Q: The target is the rolling circle replication-associated protein from the Burkholderia cepacia complex.

Target sequence: MTRDTAAGLVKKLIVLRQVRGRCKAIAADRRITLTYRENMQDESRLKRDFDALRRQLLKRPSFRGVAVGCRQERGALHVHMFVKERQSVQVLRSAWRNVVGEDGGNVHILRMNAAVDFLDIESFVGVLW

Starting minibinder: MEEFKEAVEDDIEIFAEAVGEDASELKEKLKESAKEGEPDFSNYKGKHRKFLKILWLAMKILQQ

Backbone model:
């Protein structure tokens, strides 16, 4: 393992521990996955698109979330966002598609399983929220 | 780094709970294997095998 690879792993594990702690602090129990239809690989676009979505969500100022960017093996980027309480998939899908286009992506919602949700450390790209 | 050590220990506990193993025993096994070549993780499936490899690599870093 090179020094750069080792330094990357060290930082990633520390940051992911902090993400897990923040999820516990807001009592997150839902994982929202935001996807792109295309094989989108631009991290700057991921951040801009998520920031646009977050601005829509924060029209309710008490809304709280934790979000990370992740990359699939093919390089495709997506978002995992962790929130407390049931969310309308239709509302979230509409909001996401307002940002990325009507055919630009999709939204999935699952109950959060923190142990399983953080097992794919290699896909982690960075913190978005 | 103490922060990294704590993160690794937390991750070992998370993994041990997920697979129904003792965290202290897993930690010691990872410490012993960190001075050797990559262990055979074939007894674990998919996500667990990937995570265990990361814990092994992290333990190697801690022992440097």
């Amino acid at each position: 393992m090179t020094r750069d690879t080792a330094a990357g792993l060290v930082k990633k594990l520390i940051v992911l521990r902090q993400v897990r702690g923040r999820c516990k602090a807001i009592a997150a129990d839902r994982r929202i996955t935001l996807t792109y239809r295309e094989n989108m690989q631009d991290e700057s676009r991921l951040k801009r698109d998520f920031d646009a979505l977050r601005r829509q969500l924060l029209k309710r100022p008490s809304f709280r979330g934790v979000a990370v960017g992740c990359r699939q093996e093919r390089g495709a980027l997506h978002v995992h966002m962790f929130v407390k309480e049931r969310q309308s998939v239709q509302v979230l899908r509409s909001a996401w598609r307002n940002v990325v286009g009507e055919d630009g992506g999709n939204v999935h919602i699952l109950r959060m399983n923190a142990a399983v949700d953080f097992l794919d450390i290699e896909s982690f790209v960075g913190v978005l929220w | 780094m103490e922060e990294f050590k704590e993160a690794v220990e937390d991750d070992i506990e998370i993994f041990a709970e997920a697979v129904g193993e003792d965290a202290s025993e897993l930690k010691e096994k990872l410490k012993e294997s960190a001075k050797e070549g990559e262990p055979d993780f074939s007894n674990y499936k998919g996500k667990h095998r990937k995570f265990l490899k990361i814990l092994w690599l992290a333990m190697k870093i801690l022992q440097q």

A: All structures and binding effects here are computed predictions, not experimental measurements.

Q: Does changing the binder's glutamate 3 to aspartate, aspartate 11 to serine, alanine 58 to aspartate and isoleucine 61 to tyrosine make it less effective?

A: Yes, predicted binding is far weaker, and the starting design remains the baseline. In it, Asp11 on the first helix forms a salt bridge with target Arg20, while Ala58 and Ile61 on the third face a nonpolar patch around target Leu9. Charge or bulk may suit that patch poorly, but the candidate cannot be placed reliably.

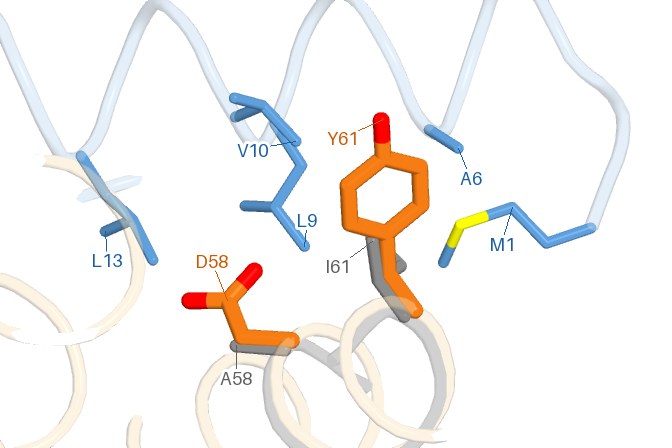
Isoleucine 61 to tyrosine and alanine 58 to aspartate, overlaid on the earlier pose, with old side chains gray, new ones orange, and target Met1, Ala6, Leu9, Val10 and Leu13 blue. Throughout, dashed lines are the polar contacts of just the one model drawn; the text goes by what most predictions agree on, which may be fewer bonds.

Q: How do glutamate 3 to serine, aspartate 11 to glutamate, isoleucine 14 to histidine and isoleucine 54 to phenylalanine alter the interaction?

A: The predicted interaction is greatly diminished. Ser3 loses most of the contact with target Ile14, and Phe54 trades target Glu122 for Leu9. Positions 11 and 14 still reach target Arg20, and no single cause stands out.

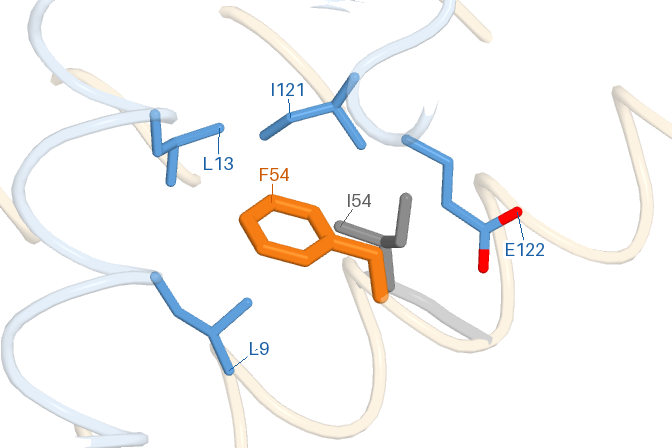
Isoleucine 54 to phenylalanine, with target Leu9, Leu13, Ile121 and Glu122.

Q: True or false: aspartate 11 to asparagine with isoleucine 14 to tryptophan makes a weaker binder.

A: False; predicted binding barely shifts, so the baseline stays. Asn11 replaces the salt bridge with hydrogen bonds to the target's Arg20 and Leu13 backbone. Trp14 adds target Phe118, Leu119 and a bond to the Ala114 backbone, but losses elsewhere may offset this.

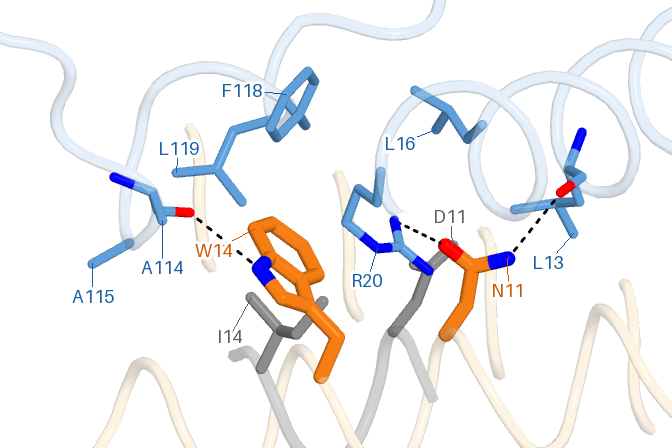
Isoleucine 14 to tryptophan and aspartate 11 to asparagine, with target Leu13, Arg20, Phe118 and Leu119.

Q: What's the outcome of isoleucine 54 to leucine with leucine 57 to glycine?

A: A large predicted reduction. Leu54 keeps target Ile121 but loses Leu13 and Glu122, and Gly57 only grazes target Met1, where leucine rested. Lost packing, and glycine's tendency to loosen a helix, could both contribute.

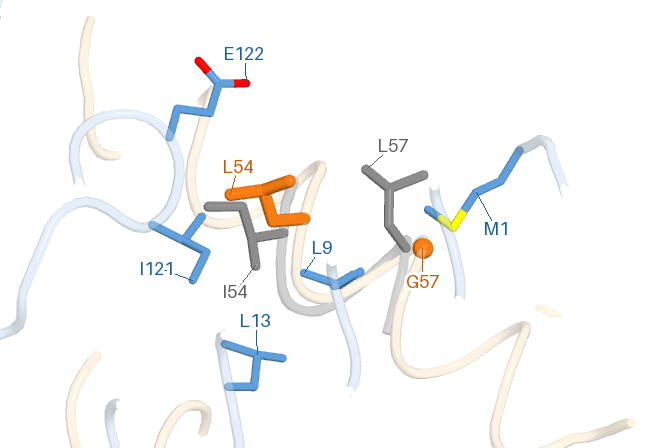
Isoleucine 54 to leucine and leucine 57 to glycine, with target Met1, Leu13, Ile121 and Glu122.

Q: Explain briefly how phenylalanine 4 to methionine, alanine 7 to glutamine and valine 8 to arginine change binding.

A: They severely erode predicted binding. In the baseline, Phe4 and Ala7 lie against target Leu13, with Val8 at its edge. Longer polar side chains may not fit there, though this candidate has no dependable placement to confirm it.

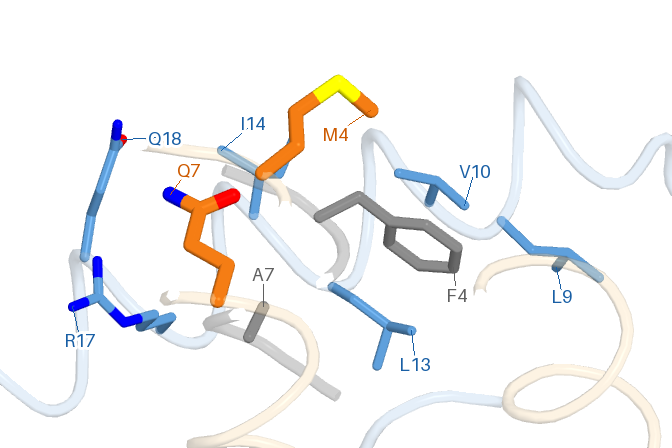
Alanine 7 to glutamine and phenylalanine 4 to methionine, with target Val10, Leu13, Ile14 and Arg17.

Q: Does aspartate 11 to asparagine with isoleucine 14 to histidine render the binder less effective?

A: No, it is predicted to be more effective, and this becomes the baseline. Asn11 again hydrogen-bonds to target Arg20 and Leu13. His14 keeps target Arg20, exchanges Ala115 for Phe118 and Leu119, and hydrogen-bonds to the Asp117 backbone. Only position 14 differs from the tryptophan candidate, suggesting that the smaller polar ring suits this target loop better.

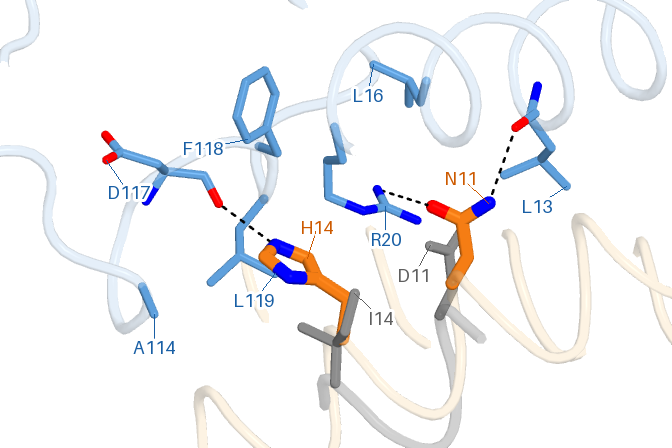
Isoleucine 14 to histidine and aspartate 11 to asparagine, with target Leu13, Arg20, Asp117 and Phe118.

Q: State how glutamate 6 to arginine, alanine 7 to isoleucine, aspartate 10 to asparagine and leucine 57 to alanine alter the interaction.

A: It is sharply diminished in the prediction. The replacements remove the acids paired with target Arg17 and Arg20, enlarge Ala7 beside target Leu13, and shorten the side chain meeting target Met1. Repulsion and crowding are plausible, but the new arrangement is uncertain.

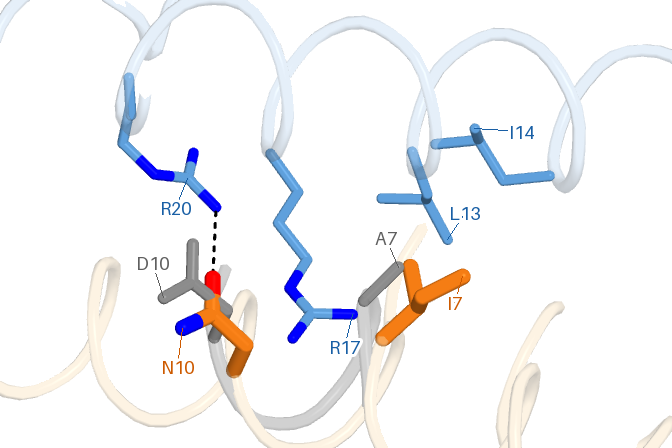
Alanine 7 to isoleucine and aspartate 10 to asparagine, with target Leu13, Ile14, Arg17 and Arg20.

Q: True or false: phenylalanine 4 to alanine, valine 8 to alanine, phenylalanine 51 to leucine and alanine 58 to leucine weaken binding.

A: True, modelled binding becomes far weaker. Ala4 gives up phenylalanine's packing against target Val10 and Leu13. Leu51 retains target Leu119 and Ile121, and Leu58 reaches further across the patch around target Leu9, so added contact does not guarantee a gain.

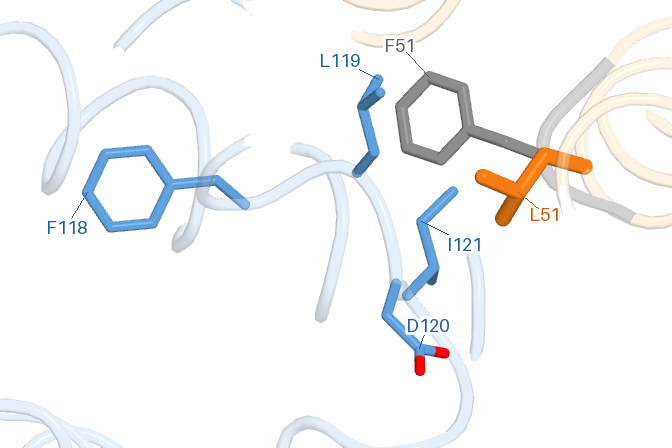
Phenylalanine 51 to leucine, with target Phe118, Leu119, Asp120 and Ile121.

Q: What's the binding outcome of aspartate 10 to glutamate with asparagine 11 to leucine?

A: A predicted reduction. Glu10 pairs with target Arg17 instead of Arg20, and Leu11 touches target Leu13 and Leu16 without asparagine's hydrogen bonds. His14 also loses its bond to target Asp117, so the polar network around target Arg20 seems to matter.

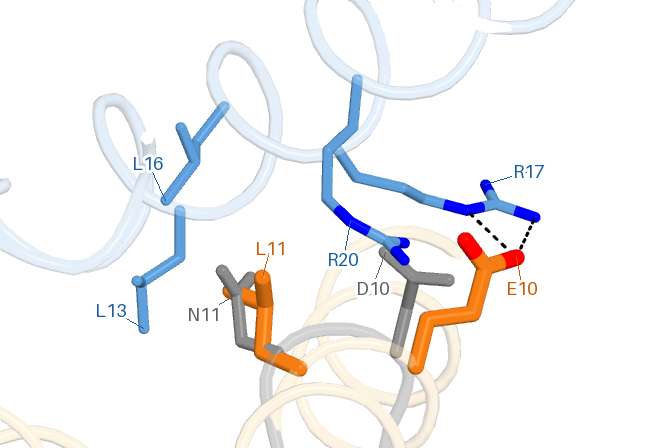
Asparagine 11 to leucine and aspartate 10 to glutamate, with target Leu13, Leu16, Arg17 and Arg20.

Q: How do aspartate 10 to tyrosine and histidine 48 to isoleucine change binding?

A: They greatly erode computed binding. Tyr10 lies against target Arg17 and Arg20 but cannot form aspartate's salt bridge, and His14 loses target Asp117, Phe118 and Leu119. Position 48 makes little contact either way, which makes position 10 the likelier cause.

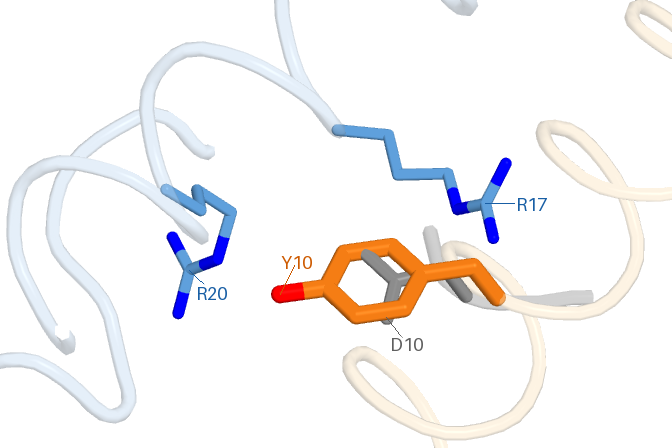
Aspartate 10 to tyrosine, with target Arg17 and Arg20.

Q: Do histidine 14 to valine, lysine 31 to leucine, histidine 48 to glutamate and isoleucine 54 to glutamate make the binder less effective?

A: No; it is predicted to be about equally effective, and the baseline stays. Val14 loses histidine's hold on target Asp117, Phe118 and Leu119, while Glu54 gains a salt bridge with target Lys12. These effects may cancel. Positions 31 and 48 make little or no contact.

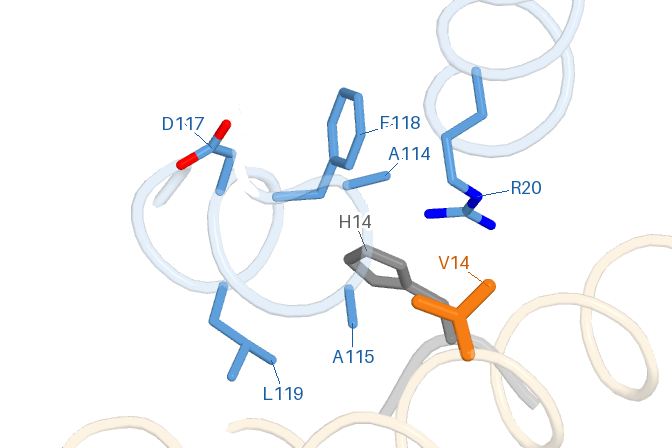
Histidine 14 to valine, with target Arg20, Ala115, Asp117, Phe118 and Leu119.

Q: How do histidine 48 to arginine, phenylalanine 51 to valine and lysine 60 to glutamine alter the interaction?

A: The modelled interaction is diminished. Val51 keeps target Leu119 but loses Ile121, and His14 slips from target Phe118 and Leu119. Neither Arg48 nor Gln60 holds the target, so the smaller side chain at 51 may be responsible.

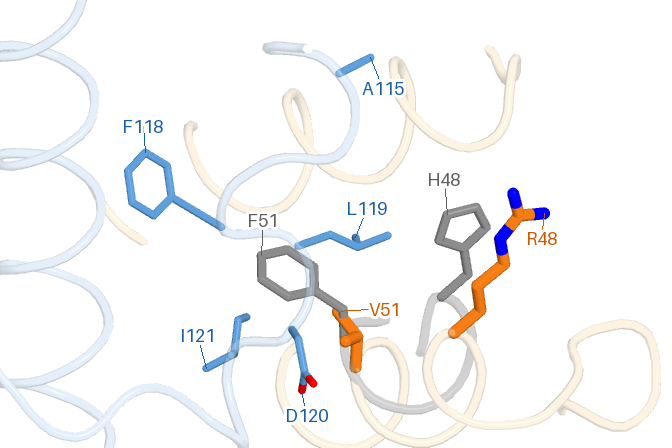
Phenylalanine 51 to valine and histidine 48 to arginine, with target Ala115, Leu119 and Ile121.

Q: True or false: asparagine 11 to glutamine with alanine 58 to lysine makes a weaker binder.

A: True, it is predicted to be much weaker. Glutamine may be too long for Asn11's hydrogen bonds, and lysine brings charge near target Leu9 and Leu13. Without a trustworthy pose, both explanations are tentative.

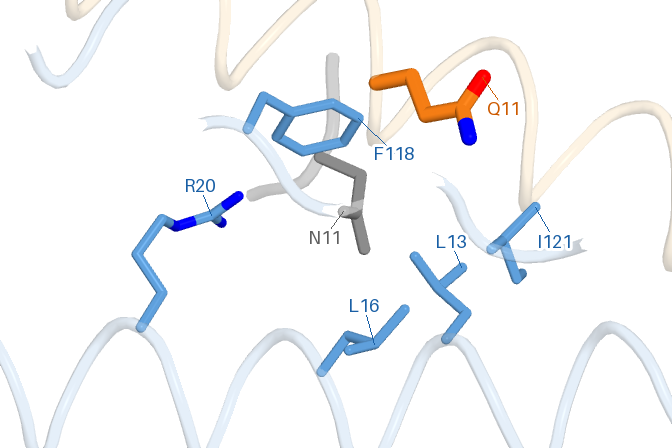
Asparagine 11 to glutamine, with target Leu13, Leu16 and Arg20.

Q: What's the outcome of glutamate 6 to lysine, lysine 31 to leucine, leucine 52 to isoleucine and glutamine 63 to leucine?

A: A predicted improvement, and all four enter the baseline. Lys6 touches target Arg17 without glutamate's salt bridge, and the other positions have no lasting target contact before or after. The contacts do not explain this gain.

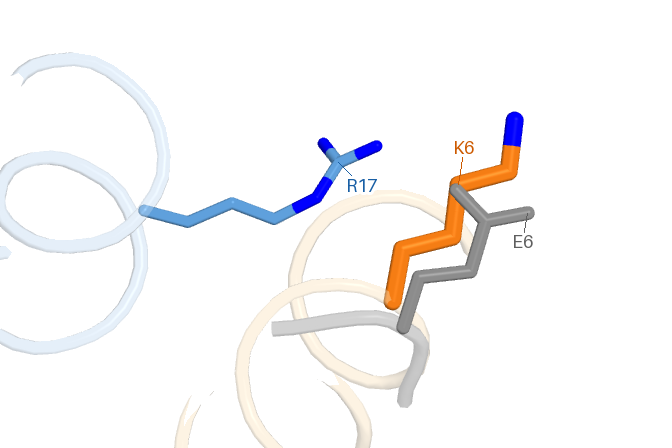
Glutamate 6 to lysine, with target Arg17.

Q: Explain how the binder's methionine 1 to serine, lysine 6 to glutamate and isoleucine 54 to glutamate change binding.

A: They boost predicted binding, giving a new baseline. Glu6 restores the salt bridge with target Arg17. Glu54 gives up target Ile121, keeps Leu9 and pairs with Lys12, while binder Lys50 pairs with target Glu122. Ser1 stays out of the interface. Better charge matching is a likely reason, though no replacement is isolated.

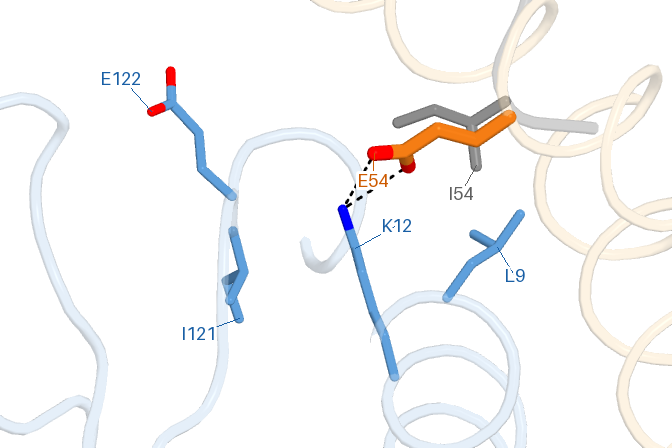
Isoleucine 54 to glutamate, with target Leu9, Lys12, Ile121 and Glu122.

Q: Does phenylalanine 4 to aspartate with lysine 50 to asparagine render the binder less effective?

A: Yes, less effective in the prediction. Asp4 keeps target Val10 but loses Leu13 and Ile14, and Asn50 drops the salt bridge with target Glu122. Either loss could matter.

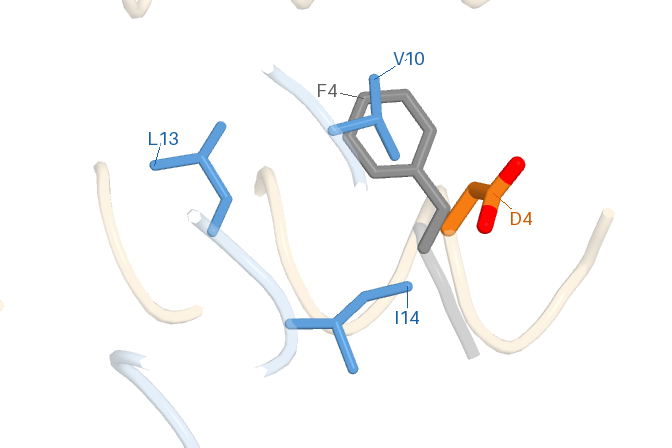
Phenylalanine 4 to aspartate, with target Val10, Leu13 and Ile14.

Q: State how glutamate 6 to glycine, lysine 50 to tyrosine, phenylalanine 51 to arginine and glutamate 54 to lysine alter the interaction.

A: The computed interaction is greatly diminished. Positions 6, 50 and 54 lose their salt bridges to target Arg17, Glu122 and Lys12. Arg51 pairs with target Asp120 but leaves Leu16 and Leu119, and that new pair apparently cannot compensate.

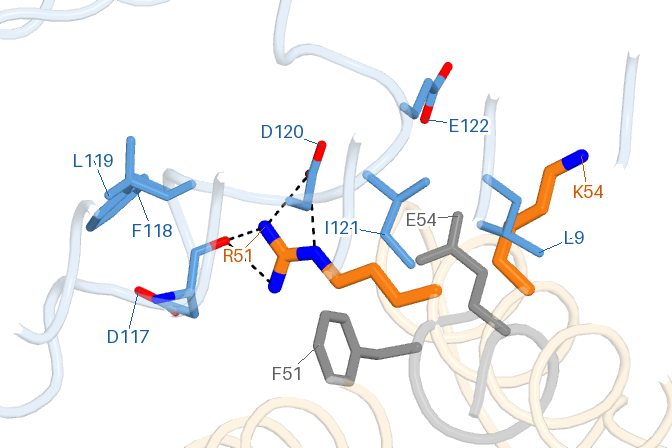
Phenylalanine 51 to arginine and glutamate 54 to lysine, with target Leu9, Leu119, Asp120 and Ile121.

Q: Which design is best overall?

A: The current baseline, predicted to bind far better than the start. It carries Ser1, Asn11, His14, Leu31, Ile52, Glu54 and Leu63.

Final sequence: SEEFKEAVEDNIEHFAEAVGEDASELKEKLLESAKEGEPDFSNYKGKHRKFIKELWLAMKILLQ

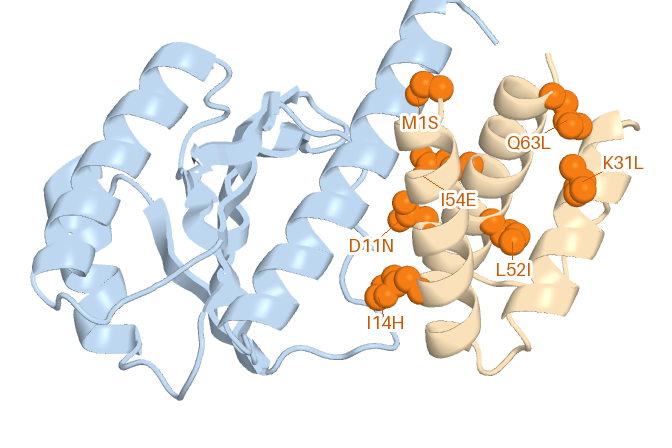
The final complex, with the target pale blue, the binder pale orange and side chains that differ from the start as orange spheres.

Q: What does this target want from a binder?

A: On the first helix, the predictions favor a large nonpolar Phe4 and a small Ala7 against target Leu13 and Ile14. They favor Asp10 and Asn11 around target Arg20, together with His14 reaching the target loop from Asp117 to Leu119. Glu6 pairs with target Arg17, though that bridge appears dispensable.

On the third helix, they favor aromatic Phe51 against target Leu16 and Leu119, Lys50 and Glu54 opposite target Glu122 and Lys12, and nonpolar Leu57 and Ile61 near the start of the target chain.

They disfavor shrinking positions 4, 51 or 57, enlarging Ala7 or Ala58, and replacing Asp10, although each of these warnings comes from candidates with several replacements.